An arginine with acidic neighbors on the nearby strands marks the site considered here, on a MaoC-like domain-containing protein. The binder is a nanobody, and each chain is numbered sequentially, with no antibody numbering scheme. All structures and binding effects described here are predicted by computation, and none has been measured.

Target sequence: MWRKAVQTRAFATRSAPPFEVRGALTQLPRGELPAVGVDAHVTHTFSLEDTARFAQLSGDSNPIHTDAAFARAHAGLAAPVVQGMLSASLFATIFGRTVHGAVYVSQQLRWRAPLLVGEAVRARIRVVKLHKRFVDCETVCEKVPGGEIVVEGVATVLLPLPKDPAA

Starting nanobody: QLQLQESGPGLVKPSETLSLTCTVSGGSIDSSFSYWGWIRQPPGKGLEWIGHINRDGKTKYEPSLENRVTISVDTSKNQFSLKLSSVTAADTAVYYCARSLFSDEFDHRGQGTLVTVSS

Structure prediction before any mutation:
């Protein structure tokens, strides 16, 4: 009896892993540099719990992010707005999950549209330039499947050295 | 939701210029890494790429059409356009406008508009 209940509660792991990164960057051998044109992406849907947790962590208490009645009344939105910095964090997620030891050096951002709680967004990066171990990338979040651009910009990331795998 | 809609004359006389406009809604044409393009499908044939333009006005065209094609963007109207000069019956097709990110394959397109070249 209890084994059935325990097994059914574990079924939540049948869905795709959270923050699954896809694309050619995921195949980069340790210590190597990516070629120009290499890309990666991750798709995610932020919940109201996510925006509430980010508000607590960051101190961004703007009720447009956590209060549906406020978002509707003051902005005419069907749901709270995901914090712009939270949606942009997916660019860092791509590197953090695929290139261990990478250091984010800079990121330019411009928000083009609000992302609502419950809307799926795809964050995508593409390598456009290398100088030594500094990698410049184009970065874009778009709503899926609708295609509206949420945030766009350019990033520079420093990749770890190949000879010191310090573990 | 990003939507693209073609408009323009459905009938063009031989040797004249085919002119189409794509109106974009549900998103801005002035996004940094979007490419706005035209494709066509002649009767009974597959899709043919014509060319694309980015928000800075930089274009790339199918080499065989390059001498006859102009693609333009008007960010103030959220529109881009196609002009194809010196048309012949071979240019009769359904014309689609489309968007790609990072100059990849087109991932959104309009429903298409038939343009017939006929005297």
């Amino acid at each position: 009896m209890w084994r059935k209940a325990v097994q059914t509660r574990a079924f939540a792991t049948r869905s795709a892993p959270p923050f699954e990164v896809r694309g050619a960057l995921t195949q980069l051998p340790r210590g190597e540099l990516p070629a120009v044109g290499v890309d990666a992406h991750v798709t995610h849907t932020f919940s109201l719990e996510d925006t509430a947790r980010f508000a607590q962590l960051s101190g961004d208490s703007n009720p447009i992010h956590t209060d549906a009645a406020f978002a509707r009344a003051h902005a005419g939105l069907a749901a709270p707005v995901v914090q712009g910095m939270l949606s942009a964090s997916l660019f860092a997620t791509i590197f953090g999950r695929t290139v261990h030891g990478a250091v984010y050096v800079s990121q330019q951002l411009r928000w083009r549209a609000p992302l609502l709680v419950g809307e799926a967004v795809r964050a995508r990066i593409r390598v456009v330039k290398l100088h030594k171990r500094f990698v410049d990338c184009e970065t874009v979040c778009e709503k899926v499947p609708g295609g509206e651009i949420v945030v766009e910009g350019v990033a520079t990331v420093l990749l770890p050295l190949p000879k010191d795998p310090a573990a | 939701q990003l939507q693209l809609q073609e408009s323009g004359p459905g009938l063009v006389k031989p040797s004249e210029t085919l002119s189409l406009t794509c109106t974009v809604s549900g998103g801005s044409i002035d996004s940094s890494f979007s490419y706005w393009g035209w494709i066509r499908q002649p009767p009974g044939k597959g899709l043919e790429w014509i060319g694309h333009i980015n928000r800075d006005g930089k274009t790339k065209y199918e080499p065989s059409l390059e001498n006859r094609v102009t693609i333009s963007v008007d960010t103030s109207k959220n529109q881009f356009s196609l002009k194809l000069s010196s048309v012949t019956a071979a240019d009769t097709a359904v014309y689609y406008c489309a968007r790609s990110l990072f100059s990849d394959e087109f991932d959104h397109r309009g429903q298409g508009t038939l343009v017939t070249v006929s005297s």

That arginine, target Arg124, lies near Arg126, Asp39, Glu138 and Glu142, facing the binder's CDR3 loop. CDR1 meets an adjoining patch around target Glu152 and Arg112. Each variant is made from the best design so far, called the template, which is initially the starting nanobody.

The first variant combines D30Y and D104W. Binder Asp30 hydrogen-bonds through its backbone to target Arg112, while Asp104 forms a salt bridge with target Arg124, close to the like charge of Asp39. Per the model, the pair greatly impairs recognition of the target. No reliable pose emerges, and the lost salt bridge is one possible cause.

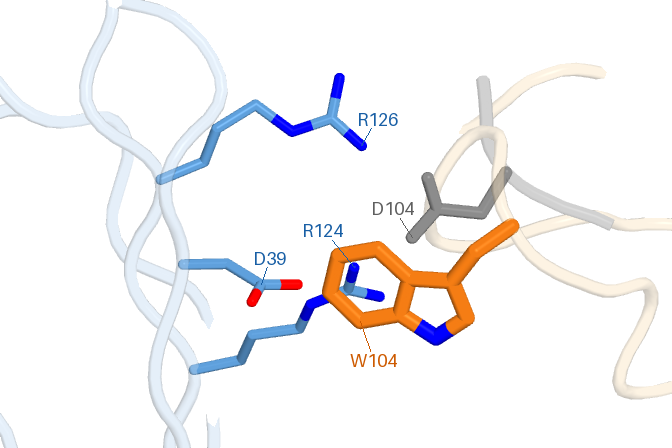
D104W laid onto the template's pose, with the old side chain gray, the new one orange, and target Asp39, Arg124 and Arg126 blue. Throughout, dashed lines are the polar contacts of just the one model drawn; the text follows the consensus of the predictions, so the two can differ.

The next variant pairs S32H with D104Q, replacing the same aspartate and a serine whose backbone and side chain both hydrogen-bond to target Glu152. Predicted binding gets much worse, and the binder cannot be placed with confidence. Glutamine lacks the charge for a salt bridge, and histidine may fit poorly beside Glu152.

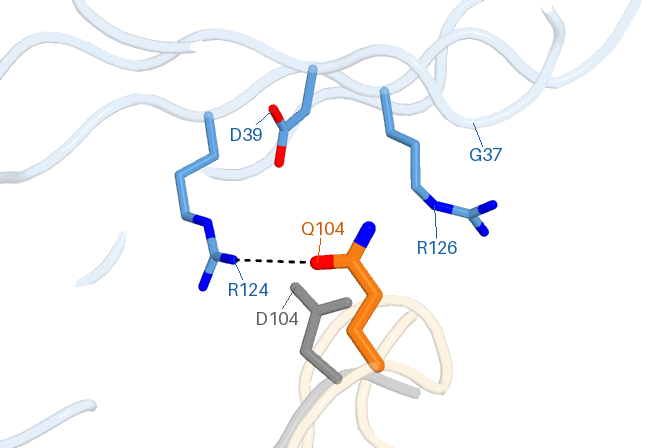
D104Q beside target Asp39, Arg124 and Arg126.

S31T and F102W alter a CDR1 serine that only grazes the target and a CDR3 phenylalanine lying against target Arg124, Arg126, Glu138 and Val140. In the model, the pair is favorable to binding, and this variant becomes the template. Thr31 rests against target Ile149, plausibly through its added methyl group. Trp102 keeps the old contacts, including a backbone hydrogen bond to Arg126, while reaching Ile125 and donating a hydrogen bond to Glu138. Either replacement could supply the gain, which comes although binder Asp30 loses its bond to Arg112.

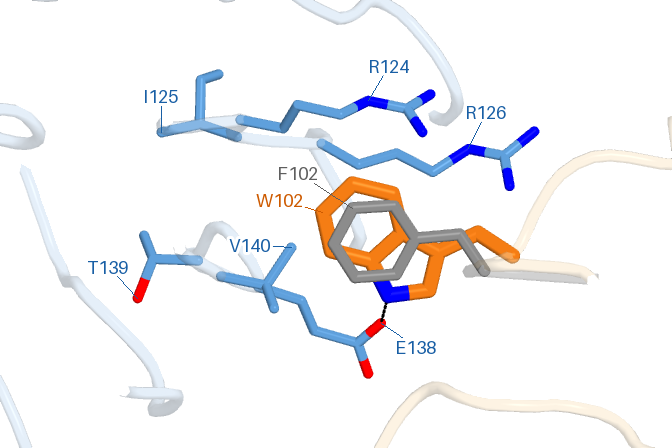
F102W among target Arg124, Ile125, Arg126, Glu138 and Val140, with the old binder laid onto the new pose.

S32M and L101I replace the serine bonded to target Glu152 and a leucine that now only brushes target Arg124, Val140, Glu142 and Ile149. Against the template, this variant wins on predicted affinity, and both replacements are carried forward. Met32 retains the backbone bond and lies along Glu152 and Gly153, while Ile101 settles against Arg124. Binder Asp30 regains its bond, though framework Ile39 and Leu47 leave target Val6. Closer packing may outweigh the loss of the serine hydroxyl.

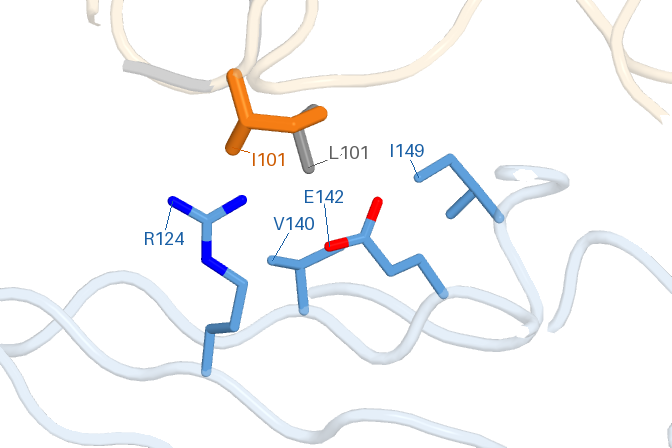
L101I with target Arg124, Val140, Glu142 and Ile149.

R55D and D107S each change a residue near a like charge: binder Arg55 by target Arg112, and binder Asp107 by target Glu142. With both introduced, computed affinity falls sharply, and no dependable pose remains. Relieving repulsion would ordinarily help, so the contacts do not explain this result.

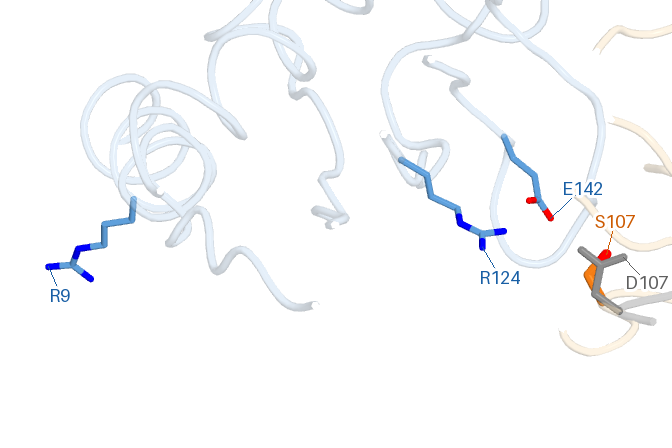
D107S near target Arg9, Arg124 and Glu142.

F33H and F106T replace two binder phenylalanines. Phe33 rests on target Glu138, Glu152 and Gly153, while Phe106 covers Ala5 and Val6 in the target's N-terminal helix and bonds backbone to backbone with Gln7 and Arg9. When the pair enters the template, predicted binding declines. His33 keeps Glu138 and hydrogen-bonds to the backbone of Thr139 and Gly153, but Thr106 makes no lasting contact. The new polar bonds apparently do not repay what is lost.

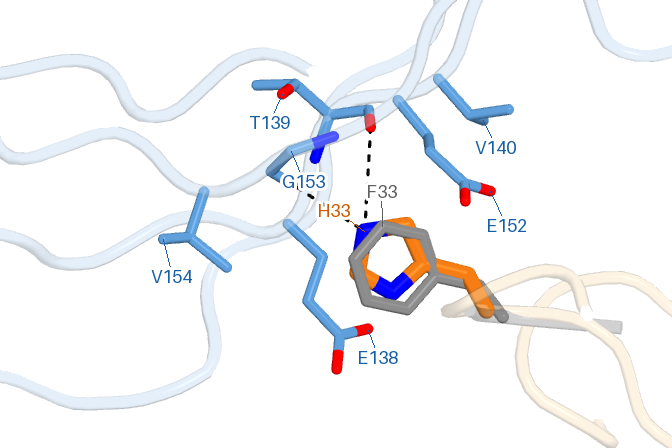
F33H with target Glu138, Thr139, Glu152 and Gly153.

R55Y and F106M revisit the arginine near target Arg112 and the phenylalanine on the helix. Per the model, they probably leave recognition intact, and the template is retained. The pose shifts: Tyr55 has no steady partner, Met106 meets target Trp2, and Arg112 gains a hydrogen bond from binder Ser28 and a salt bridge from Asp30. These gains may balance the contacts given up.

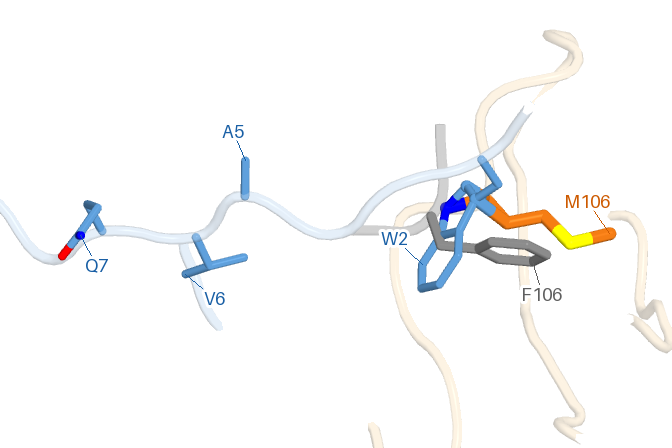
F106M beside target Trp2, Ala5, Val6 and Gln7.

R99Y and I101D both lie in CDR3. Arg99 forms a salt bridge with target Glu142 and hydrogen-bonds to the backbone of Gly147, while Ile101 leans on target Arg124. Here modelled binding gets far worse, with no trustworthy pose. Removing a positive charge and adding a negative one near Glu142 could turn attraction into repulsion.

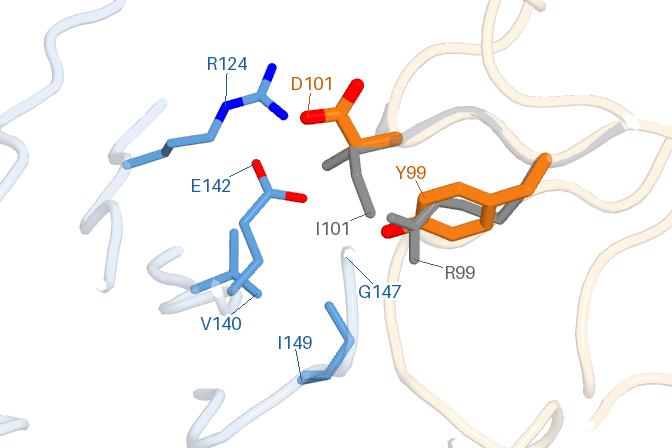
I101D and R99Y laid onto the template's pose, near target Arg124, Glu142 and Gly147.

M32H and H108Q replace the methionine along target Glu152 and Gly153 and a histidine bonded to the backbone of target Pro145 and Gly146. The prediction is strongly unfavorable to binding. His32 keeps only its backbone bond, and binder Gln108 bonds only to Pro145, although Phe33 gains contact with target Val140. Both variants containing His32 fare badly, which suggests a poor fit without isolating it.

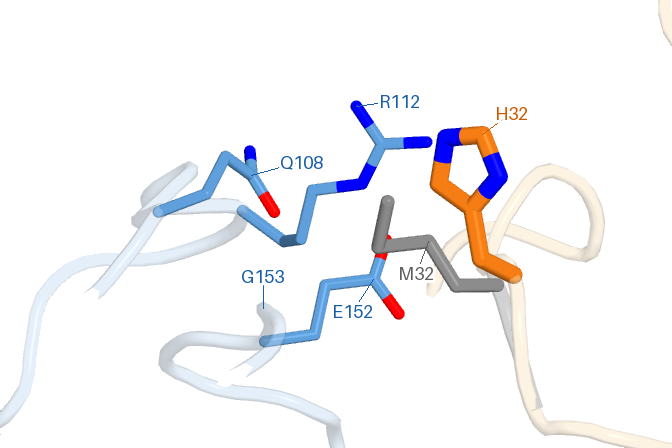
M32H with the target's Gln108, Arg112, Glu152 and Gly153.

I101W and S103W change the isoleucine on target Arg124 and a serine that skims target Ala5. Against the template, the variant loses heavily on predicted affinity. The model finds no convincing placement, perhaps because three consecutive tryptophans crowd CDR3 against the target's strands.

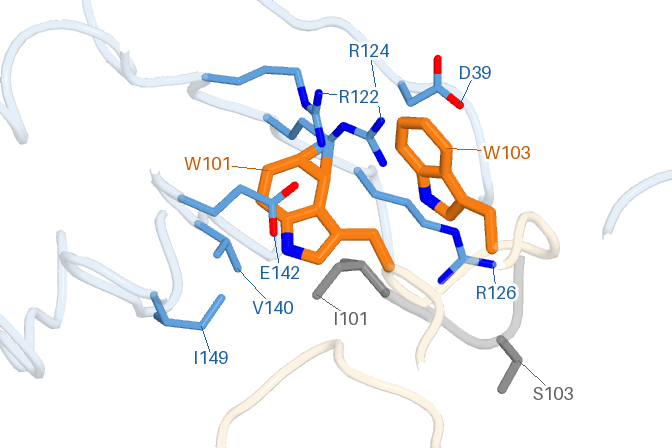
I101W and S103W near target Asp39, Arg124, Arg126 and Val140.

N54D changes a CDR2 residue with no stable target contact, and W102F reverts the tryptophan that spans the strands and bonds to target Glu138. With these introduced, computed affinity holds steady, and the template keeps Asn54 and Trp102. Asp54 also finds no partner. Phe102 covers the same residues without the Glu138 bond, while binder Phe33 and Ile101 gain contacts with target Thr139 and Glu142, respectively. The indole's hydrogen bond thus seems dispensable, hinting that Thr31 contributes to the earlier gain.

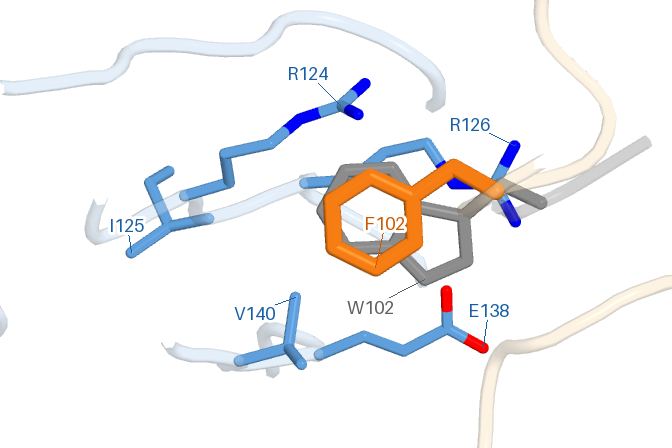
W102F among target Arg124, Ile125, Arg126, Glu138 and Val140.

G26R and S34A affect CDR1 residues in glancing contact with target Glu148 and Ile149, respectively. When they are introduced, predicted binding declines. Arg26 forms no salt bridge with Glu148, Ala34 loses touch with the target, and binder Leu2 no longer rests on target Gly147. Glycine allows unusual backbone angles, so replacing it may disturb the binder's nearby N-terminus.

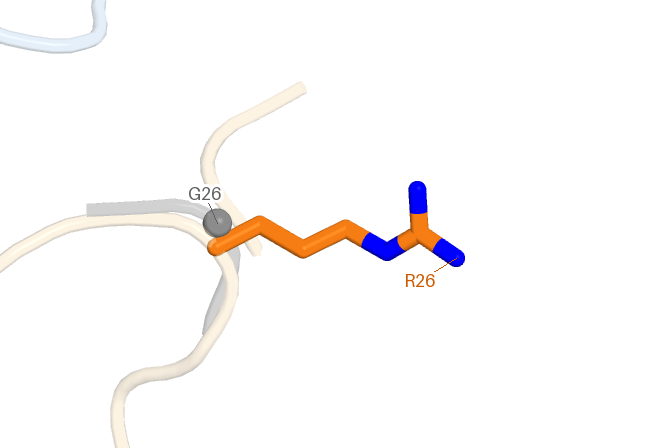
G26R, with no target residue close enough to be drawn.

G26Y and F33H replace that same glycine and the phenylalanine on target Glu138, Glu152 and Gly153. Per the model, the pair probably impairs recognition. Tyr26 hardly reaches Glu148, His33 again trades packing for hydrogen bonds to the target backbone, and binder Leu2 again leaves Gly147. Each pattern has accompanied a decline before, so both replacements may contribute.

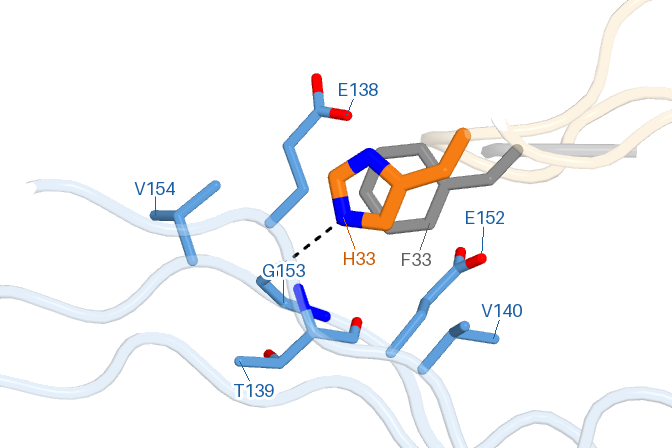
F33H beside target Glu138, Thr139, Val140 and Gly153.

D30R and F33S change the aspartate bonded to target Arg112 and, once more, the phenylalanine over Glu138 and Gly153. Binding is expected to get much worse, and no pose is well supported. Arg30 may repel Arg112, and serine is probably too small to cover the surface under the ring.

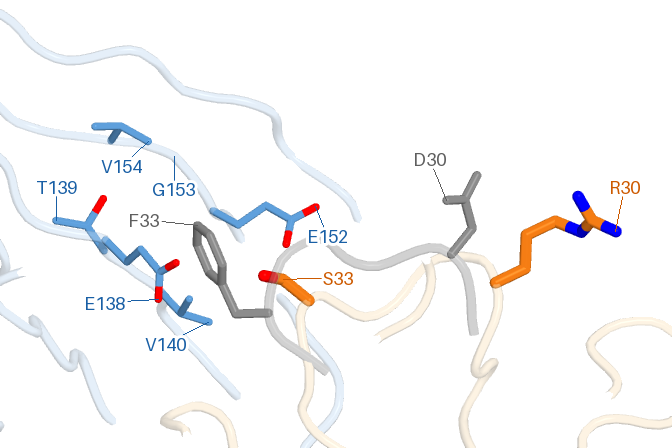
F33S and D30R, with target Glu138, Val140, Glu152 and Gly153.

I101H and F106E replace the isoleucine against target Arg124 and the phenylalanine on target Ala5 and Val6. In the model, the combination is highly unfavorable to binding and leaves the pose uncertain. Both swap a nonpolar side chain for a polar one, and glutamate seems especially ill suited to the nonpolar patch on the helix.

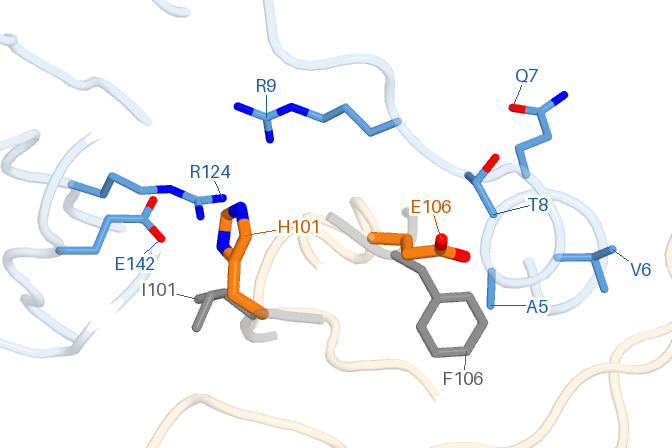
F106E and I101H laid onto the template's pose, near target Ala5, Val6, Gln7 and Arg124.

S103D and D104Y alter the serine that skims target Ala5 and the aspartate that, in this template, forms salt bridges with target Arg124 and Arg126. The variant wins on predicted affinity and becomes the template. Asp103 now pairs with Arg126, while Tyr104 lies against that arginine and hydrogen-bonds to target Asp39. In effect, the negative charge moves one position along the loop. This may explain the contrast with the D104W and D104Q variants, which supply no substitute charge, though both also alter CDR1.

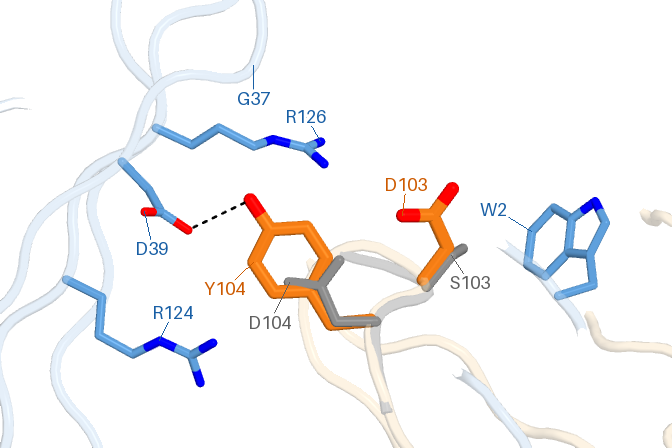
D104Y and S103D with target Trp2, Asp39, Arg124 and Arg126.

T31Y and M32K change the threonine now touching target Ile149 and Glu152 and the methionine along Glu152 and Gly153. With both introduced, computed affinity falls. Tyr31 contacts target Arg112 and Ile149 and bonds to the latter's backbone, and binder Ser28 bonds to Arg112. However, Lys32 leaves Gly153 and forms no salt bridge with Glu152, and binder Gln1 leaves target Gly146. The lost packing may matter more than the added hydrogen bonds.

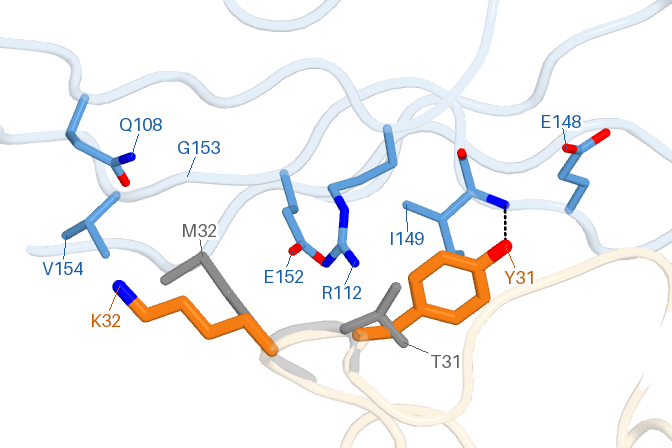
T31Y and M32K near target Arg112, Ile149, Glu152 and Gly153.

The best design of the series therefore carries S31T, S32M, L101I, F102W, S103D and D104Y. It is predicted to bind far better than the starting nanobody, and its interface is modelled with confidence.

Final sequence: QLQLQESGPGLVKPSETLSLTCTVSGGSIDTMFSYWGWIRQPPGKGLEWIGHINRDGKTKYEPSLENRVTISVDTSKNQFSLKLSSVTAADTAVYYCARSIWDYEFDHRGQGTLVTVSS

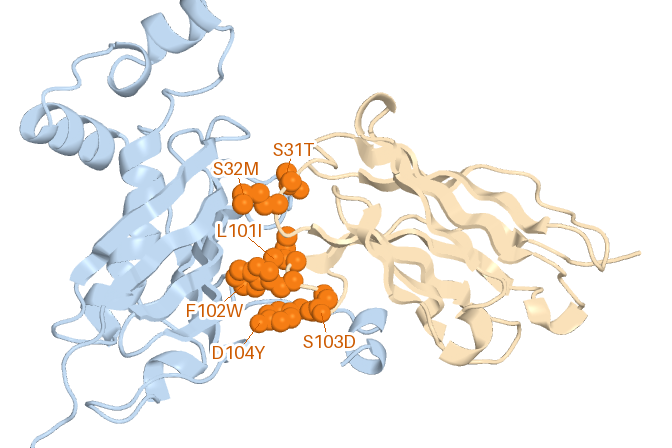
The final complex, with the target pale blue, the binder pale orange, and side chains that differ from the start as orange spheres.

For this target, the predictions favor a CDR3 that combines packing with well-placed charge. Position 102 suits an aromatic ring, tryptophan or phenylalanine, across target Arg124, Arg126 and Val140, and position 101 suits a compact aliphatic side chain such as isoleucine. An acid at 103 with tyrosine at 104 serves target Arg126 and Asp39. Binder Arg99 pairs with target Glu142, His108 holds the target loop at Pro145 and Gly146, and a hydrophobic residue at 106 meets the N-terminal helix. In CDR1, the favored arrangement is threonine at 31 against target Ile149, methionine at 32 along Glu152, and phenylalanine at 33 over Glu138 and Gly153, with Gly26 and Asp30 retained.

The predictions disfavor histidine at 32, polar residues at 33 or 106, bulky or polar residues at 101, and removal of the acid at 104 without a substitute nearby. They also give no support to removing the like charges at 55 and 107 together. Because every replacement comes with a partner, these preferences are firmer for the combinations than for any single residue.